Target, an RNA-binding S4 domain-containing protein: MTANEGSVRVDSWIWSVRLTKTRSQAATAVRGGHVKVNGERVKAAHALRVGDEVRLRHGGRERIVIVKRLIRKRVGAPVAVECYADHSPPPPPPVEVPVVARRERGAGRPTKRERRELDRLRGGR

Starting design, a 65-residue helical minibinder: LAEMADAVLDEVDRLGVSERAGNRVMDRLYVLLERLERTDSPRAKMRAFMDFRDDAVRIVREYLQ

Here is the predicted structure of the unmutated complex.
């Protein structure tokens, strides 16, 4: 009996909506603990449902998406982006790297730096 | 070899097998990936892939007429 009526395996879904290029990349991410659903690490056969939050660390990015449509076959990019709501953080800009001297953890928010942060991180974008 | 495994998986998808059969093939993929991590020998890696391919063929035949 199929167990996935109204649901789709997480490894199949992340490939289907193009969050990875290949099925093996999706499987590797799940094996490596780089996929969480609703905040919890999941196994490959975990059944997604509409409304689930999927977090994926892959390709140097973290993707955070809310499932809108359950699909089992890989679709083109325009259709794929309609299958989820994208809450992902933006890709890291180059200038974020050197925060070593961020002494003030609690008050270390970069308030004064953004006044000129465009100039220092301006090389960033 | 992961690219070769993906080609097998693409063909399984194209054949339109049942969801159950497709899931069984994916489960065999995880076995392959684990064996590839534990093996340094190209020959042993190829054997692991061929085992995966043979499993995929067997599973598909059970579900296709």

The target site was rich in arginine, with Arg23 and Arg31 on helical surface and Arg9 and Arg72 in loops. Among them lay the target's polar Asp11, Thr22 and Ser24 and its small, nonpolar Ala27 and Ala44. The binder met this surface with its first two helices. All structures and binding effects described here were computed, and nothing was measured. Each mutant was built on and compared with the template, meaning the best design up to that point.

Mutant 1, Glu3Ala + Leu9Phe + Tyr63Asp, was strongly disfavored by the calculation. Binder Leu9 in helix 1 had rested against target Arg23, while binder Glu3 and Tyr63 had made no lasting contact. The mutant could not be placed reliably on the target, so there were no new contacts to explain the result.

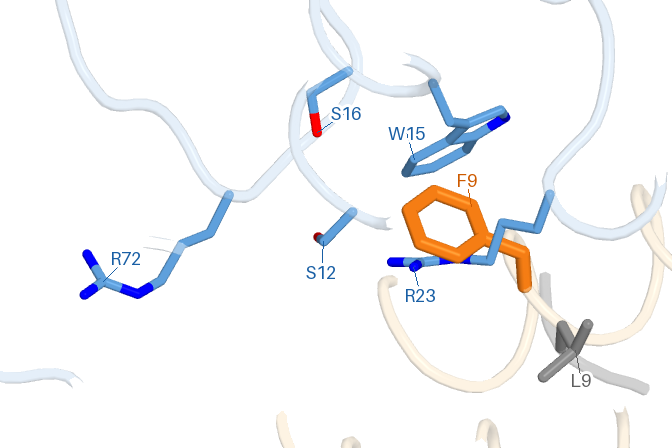
Leu9Phe overlaid on the template's pose near target Trp15 and Arg23, with the old side chain gray, the new one orange and target residues blue. These views use one predicted model apiece and draw its polar contacts as dashes; the description keeps to bonds found in a majority of the models.

Mutant 2, Asn23Gly + Glu34Asp, came out about level with the template, which was kept. Binder Gly23 preserved the backbone hydrogen bond to target Arg9 but lost the asparagine's packing. Binder Asp34 formed a salt bridge with target Arg31, which the glutamate had only grazed. The gain and loss may have offset each other.

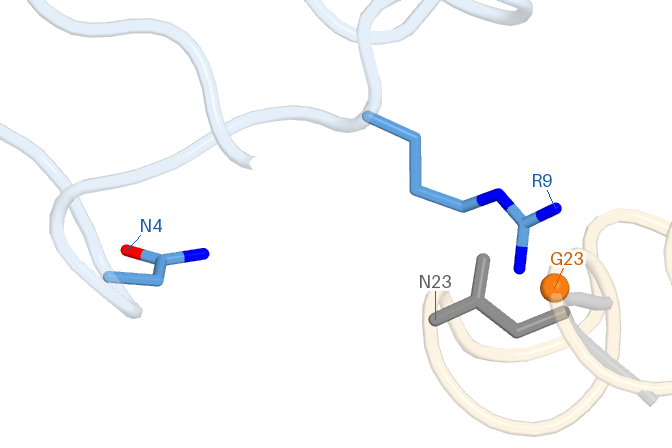
Asn23Gly beside target Asn4 and Arg9.

Mutant 3, Leu9Phe + Leu32Phe, was favored and became the template. Binder Phe9 lay against target Arg23 as the leucine had, and position 32 stayed off the interface. Binder Leu29 traded contact with target Ala27 for target Arg23, and binder Leu33 left target Arg31. An aromatic ring offers arginine a broad face, which may have helped, but neither substitution was tested alone.

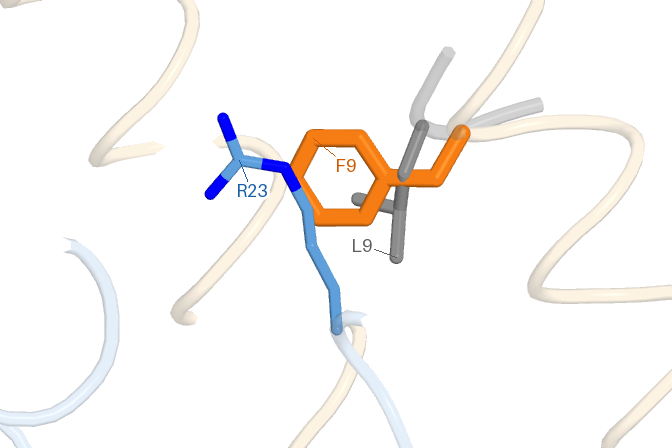
Leu9Phe with target Arg23.

Mutant 4 carried Glu19Lys + Leu33Phe, and the calculation heavily disfavored it. In helix 2 of the template, Glu19 had formed a salt bridge with target Arg72, and Leu33 had covered target Ala27. No dependable bound arrangement emerged. Charge repulsion at the first position and crowding at the second were both plausible causes.

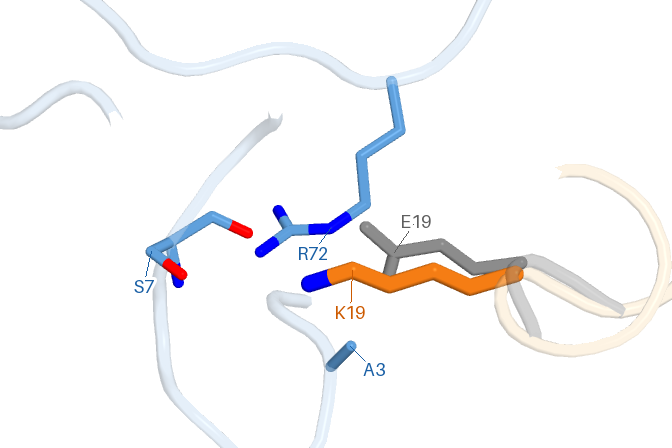
Glu19Lys superimposed on the template's pose, with target Ala3, Ser7 and Arg72.

In mutant 5, Asp13Tyr + Asn23Asp was disfavored by a wide margin. Binder Tyr13 still touched target Trp15 but could not replace the aspartate's salt bridge to target Arg23. Binder Asp23 kept the asparagine's contacts with target Arg9 and added a salt bridge. The new ion pair apparently did not make up for the lost one.

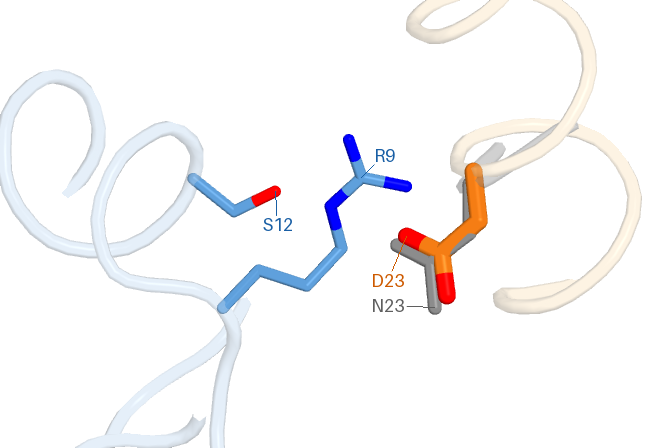
Asn23Asp next to target Arg9 and Ser12.

Mutant 6, Glu19Arg + Asp27Thr + Glu34Phe, was strongly disfavored. Binder Glu19 and Asp27 had paired with target Arg72 and Arg9, respectively, and binder Glu34 had brushed target Arg31. The mutant's placement was uncertain. Removing these acids and adding an arginine probably made helix 2 a poor match for so positive a surface.

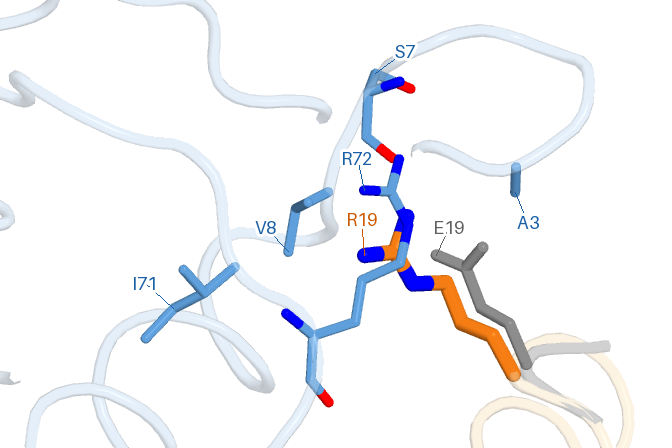
Glu19Arg laid over the template's pose, near target Ser7, Val8, Ile71 and Arg72.

Mutant 7 combined Ala2Leu + Glu3Ala + Gly22Thr, which the calculation favored, and all three were carried forward. Binder Leu2 only skimmed target Ser24, like the alanine before it, and position 3 remained out of contact. Binder Thr22 lightly touched target Arg23, while binder Leu33 regained target Arg31. Replacing a flexible glycine may have steadied helix 2, although these small contact changes singled out no substitution.

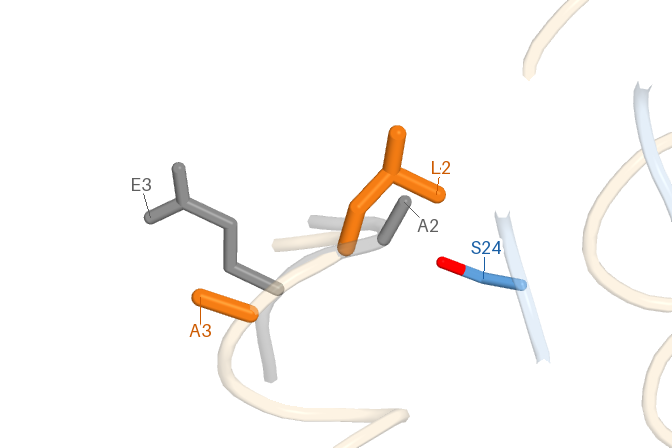
Ala2Leu and Glu3Ala with target Ser24.

Mutant 8, Asp13Pro + Met26Leu, was sharply disfavored. Binder Pro13 lost both the salt bridge to target Arg23 and the contact with target Trp15. Binder Met26 had stretched across target Arg9, Asp11, Arg23 and Ala27, whereas the shorter, branched leucine reached only the first. Binder Leu29 also left target Arg23, and binder Glu34 settled against target Arg31. Lost charge pairing, thinner packing and a proline within helix 1 could each have contributed.

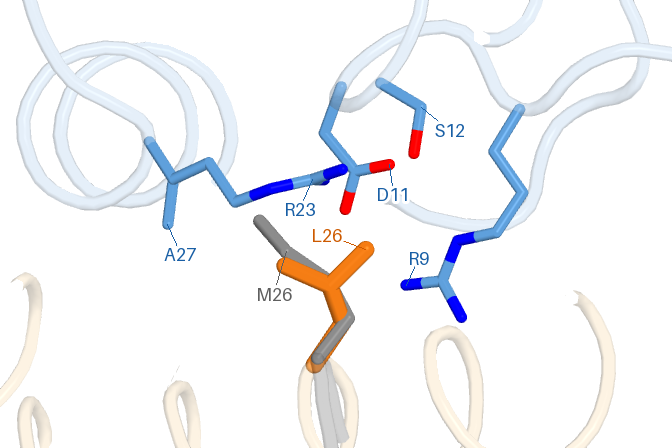
Met26Leu among target Arg9, Asp11, Ser12, Arg23 and Ala27.

With Phe9Ala + Glu19Met, mutant 9 was heavily disfavored and yielded no trustworthy model of the complex. Alanine removed the binder ring that had leaned on target Arg23, and methionine removed the charge that had paired with target Arg72. Either loss might have been responsible.

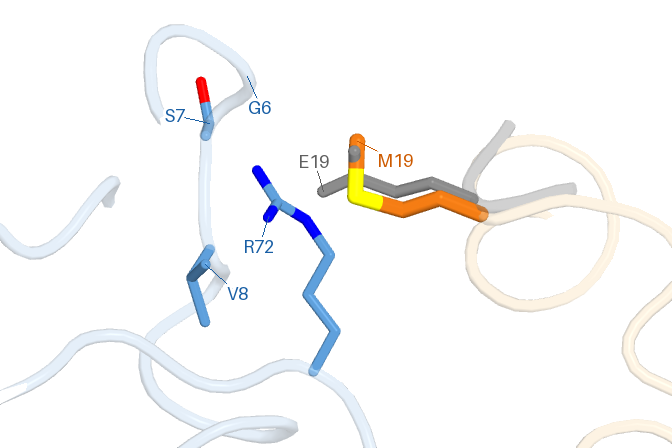
Glu19Met overlaid on the template's pose, with target Gly6, Ser7, Val8 and Arg72.

Mutant 10, Phe9Tyr + Glu19Gly, was disfavored by a large margin. Binder Tyr9 maintained the packing against target Arg23, but binder Gly19 scarcely reached target Arg72 and made no salt bridge. Binder Asp13 also lost its bridge to target Arg23, and binder Asp6 its packing with target Ser24. The cost thus seemed to extend beyond the substituted positions.

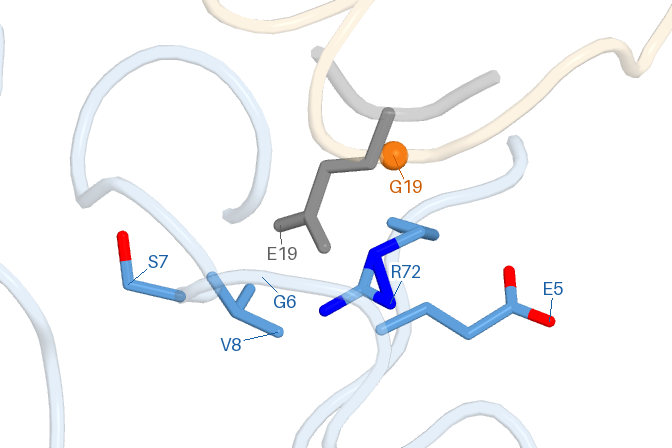
Glu19Gly near target Glu5, Gly6, Ser7, Val8 and Arg72.

Mutant 11 introduced Glu19Arg + Tyr30Leu + Glu37Gln and was strongly disfavored. Binder Arg19 hydrogen-bonded to the backbone of target Asn4 but placed a positive charge against target Arg72. Binder Leu30 still met target Ala27, Arg31 and Ala44, yet lost the tyrosine's hydrogen bond and packing with target Asp11. Binder Gln37 let go of target Arg31, which paired with binder Glu34 instead. Packing also lapsed between binder Asp6 and target Ser24, and between binder Leu33 and target Arg31. The new polar contacts appeared to be poor compensation.

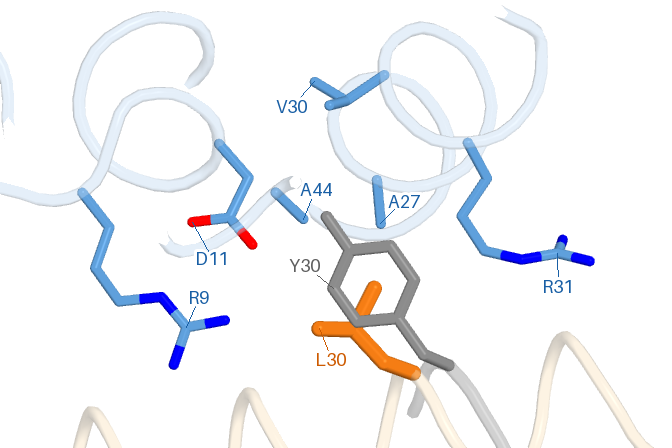
Tyr30Leu with target Arg9, Asp11, Ala27, Val30, Arg31 and Ala44.

In mutant 12, Val60Ala + Tyr63Asp was favored by the calculation and entered the template. Both positions lay in binder helix 3 and had no steady contact with the target before or after, so the contacts did not explain the gain. Extra negative charge might have suited the basic site from a distance. The template now held every substitution from mutant 1, suggesting that their effect depended on the surrounding sequence.

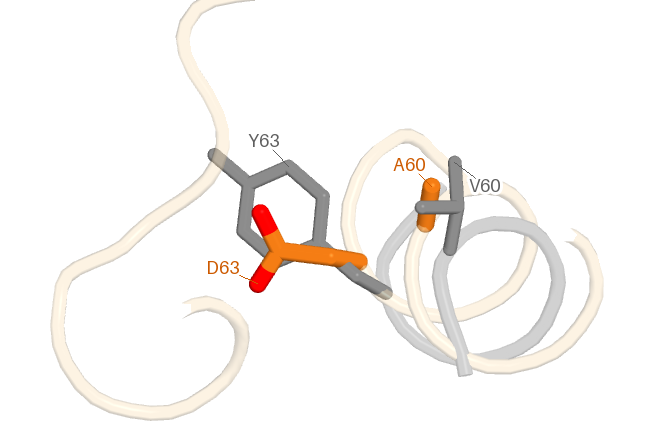
Val60Ala and Tyr63Asp, with no target residue near enough to be drawn.

Mutant 13, Phe9Leu + Glu19Lys + Glu37Ala, was heavily disfavored. Binder Leu9 stayed against target Arg23. Binder Lys19 found the backbone of target Ser7 for a hydrogen bond but sat near the like charge of target Arg72, and binder Ala37 gave up the bridge to target Arg31. Binder Met26, Leu29 and Leu33 drew away from target Asp11, Arg23 and Arg31, respectively. Broken ion pairs at both ends of helix 2 may have loosened the packing between them.

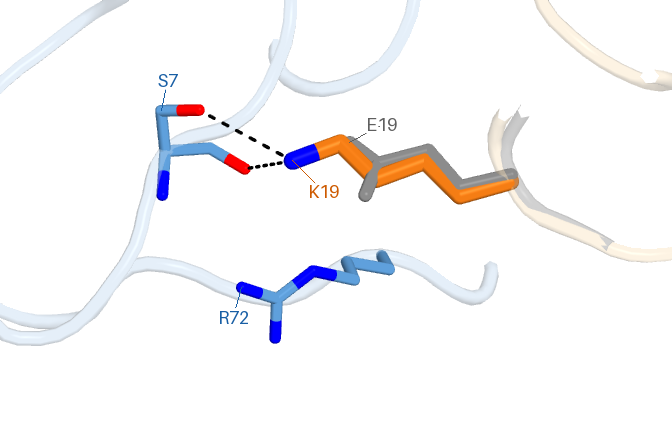
Glu19Lys with target Ser7 and Arg72, the template laid onto the mutant's pose.

Mutant 14 brought Glu19Val + Val25Ile + Asp55Glu, and the calculation disfavored it. Binder Val19 still touched target Arg72 but could not form the salt bridge, while binder positions 25 and 55 remained off the interface. The missing charge was the likeliest cause, though effects within the binder could not be excluded.

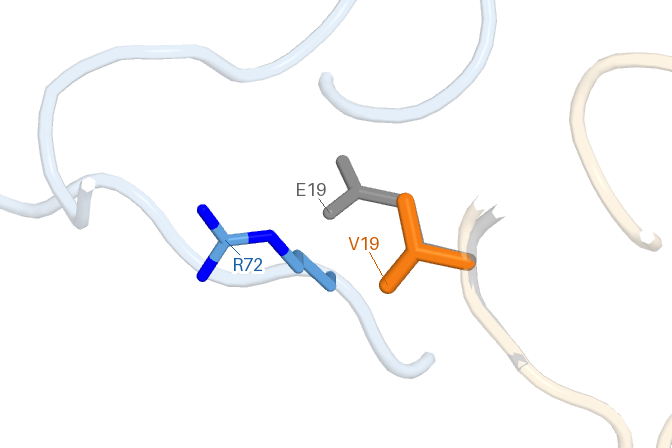
Glu19Val beside target Arg72, the template superimposed on the mutant's pose.

Mutant 15, Asn23Trp + Glu37Pro, was sharply disfavored. Binder Trp23 lay against target Arg9 without the earlier backbone hydrogen bond. Binder Pro37 made only glancing contact with target Arg31 in place of a salt bridge, and binder Leu33 lost that arginine too. Proline may additionally have distorted helix 2.

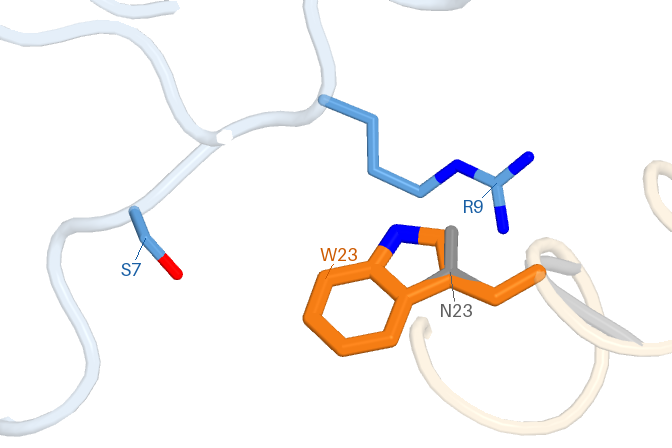
Asn23Trp near target Ser7 and Arg9, the template overlaid on the mutant's pose.

With Phe9Trp + Asp27Glu, mutant 16 was strongly disfavored. Binder Phe9 had rested on target Arg23 and binder Asp27 had paired with target Arg9, but the mutant had no reliable placement. Each substitution preserved its chemical class while enlarging the side chain, so size or reach may have mattered at one or both positions.

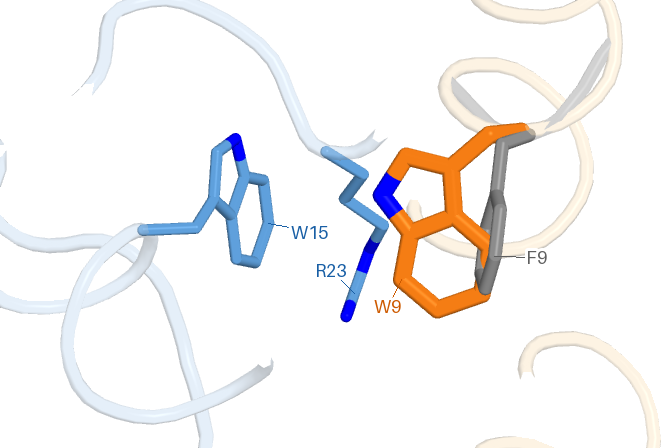
Phe9Trp laid onto the template's pose, with target Trp15 and Arg23.

Mutant 17, Asp6Trp + Asp27Tyr, was disfavored by a wide margin, and its bound geometry was unresolved. Binder Asp6 had hydrogen-bonded to target Thr22 and Ser24, including the serine's backbone, a role suited to a compact carboxylate. Tryptophan was unlikely to reproduce this, and tyrosine lacked the charge for the bridge to target Arg9.

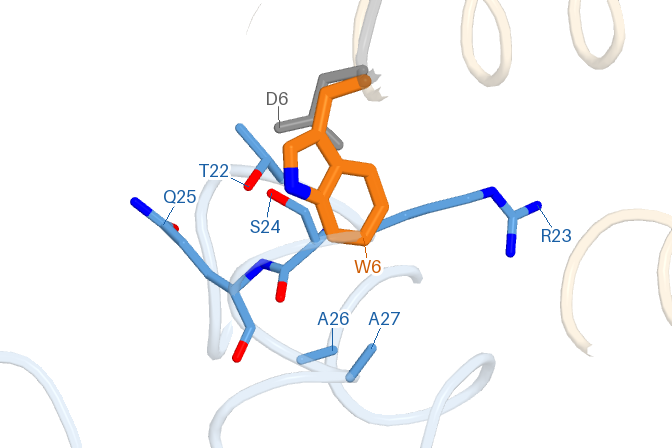
Asp6Trp superimposed on the template's pose, beside target Thr22 through Ala27.

Mutant 18 carried Asp6Asn + Phe9Tyr + Thr22Glu and was heavily disfavored. In the template, Asp6 had engaged target Thr22 and Ser24, while the binder's Phe9 and, faintly, its Thr22 had touched target Arg23. No credible complex emerged for comparison. Asparagine accepts hydrogen bonds less strongly than aspartate, but its share in the result could not be separated from the others.

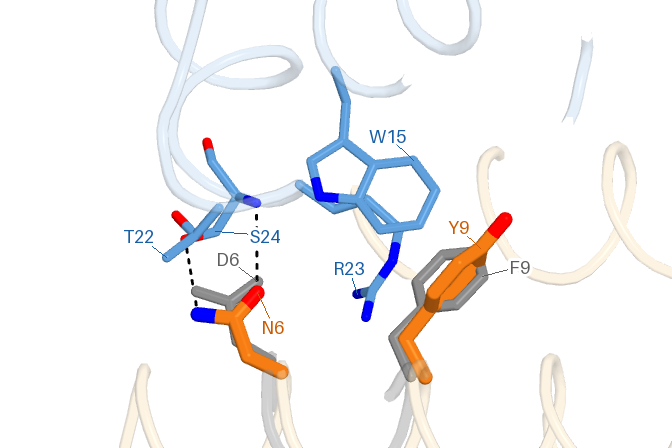
Asp6Asn and Phe9Tyr with target Trp15, Thr22, Arg23 and Ser24.

Mutant 19, Leu2Thr + Phe9Gln + Glu19Gln, was strongly disfavored by the calculation and could not be positioned with any certainty. Binder Leu2 had only grazed target Ser24. The likelier costs were the loss of the ring against target Arg23 and of the negative charge beside target Arg72.

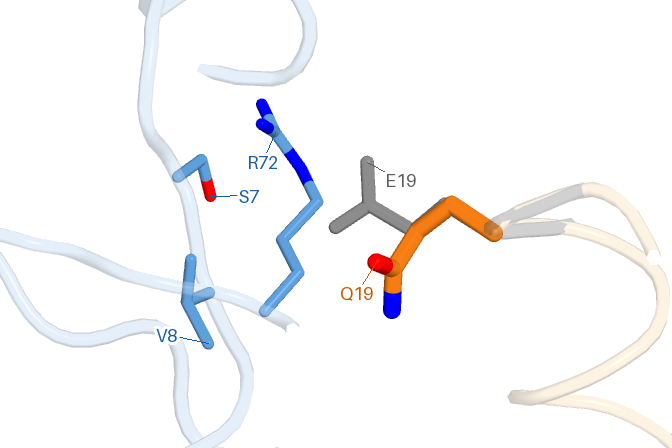
Glu19Gln overlaid on the template's pose, with target Ser7, Val8 and Arg72.

The best design overall was mutant 12: LLAMADAVFDEVDRLGVSERATNRVMDRLYVFLERLERTDSPRAKMRAFMDFRDDAVRIAREDLQ

It carried Ala2Leu + Glu3Ala + Leu9Phe + Gly22Thr + Leu32Phe + Val60Ala + Tyr63Asp. The calculation strongly favored it over the starting design, and its interface was predicted with confidence.

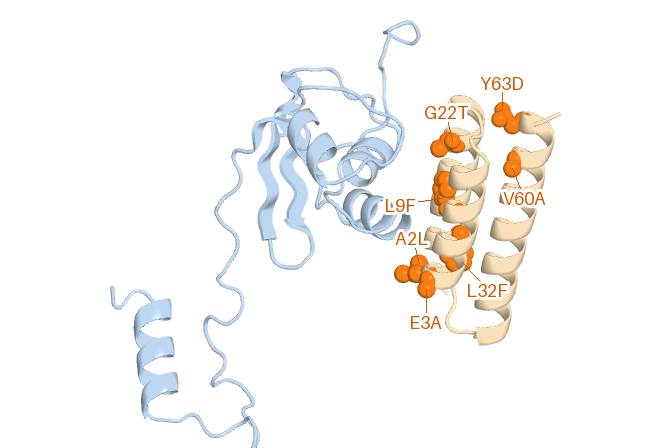
The whole final complex, with the target pale blue, the binder pale orange and side chains that differ from the start as orange spheres.

Taken together, the predictions favored a binder that met the target's arginines with acids: binder Asp13, Glu19, Asp27 and Glu37 paired with target Arg23, Arg72, Arg9 and Arg31, respectively. Binder Asp6 supplied hydrogen bonds to target Thr22 and Ser24, and position 23 made a backbone hydrogen bond to target Arg9 that survived with glycine or aspartate. Between these polar contacts, the favored designs placed Phe9 against target Arg23 and spread nonpolar Met26, Leu29 and Leu33 around target Ala27. Binder Tyr30 combined ring packing with a hydrogen bond to target Asp11.

The predictions went against every mutant that replaced one of those acids, whether by reversing its charge, neutralizing it or lengthening it. Helical prolines, and leucine in place of binder Met26 or Tyr30, also appeared only in disfavored mutants. Because substitutions always came in groups, these preferences remained inferences. What the calculation favored was keeping the acidic network intact, with a phenylalanine at position 9 and other changes confined to the rim of the interface or beyond it.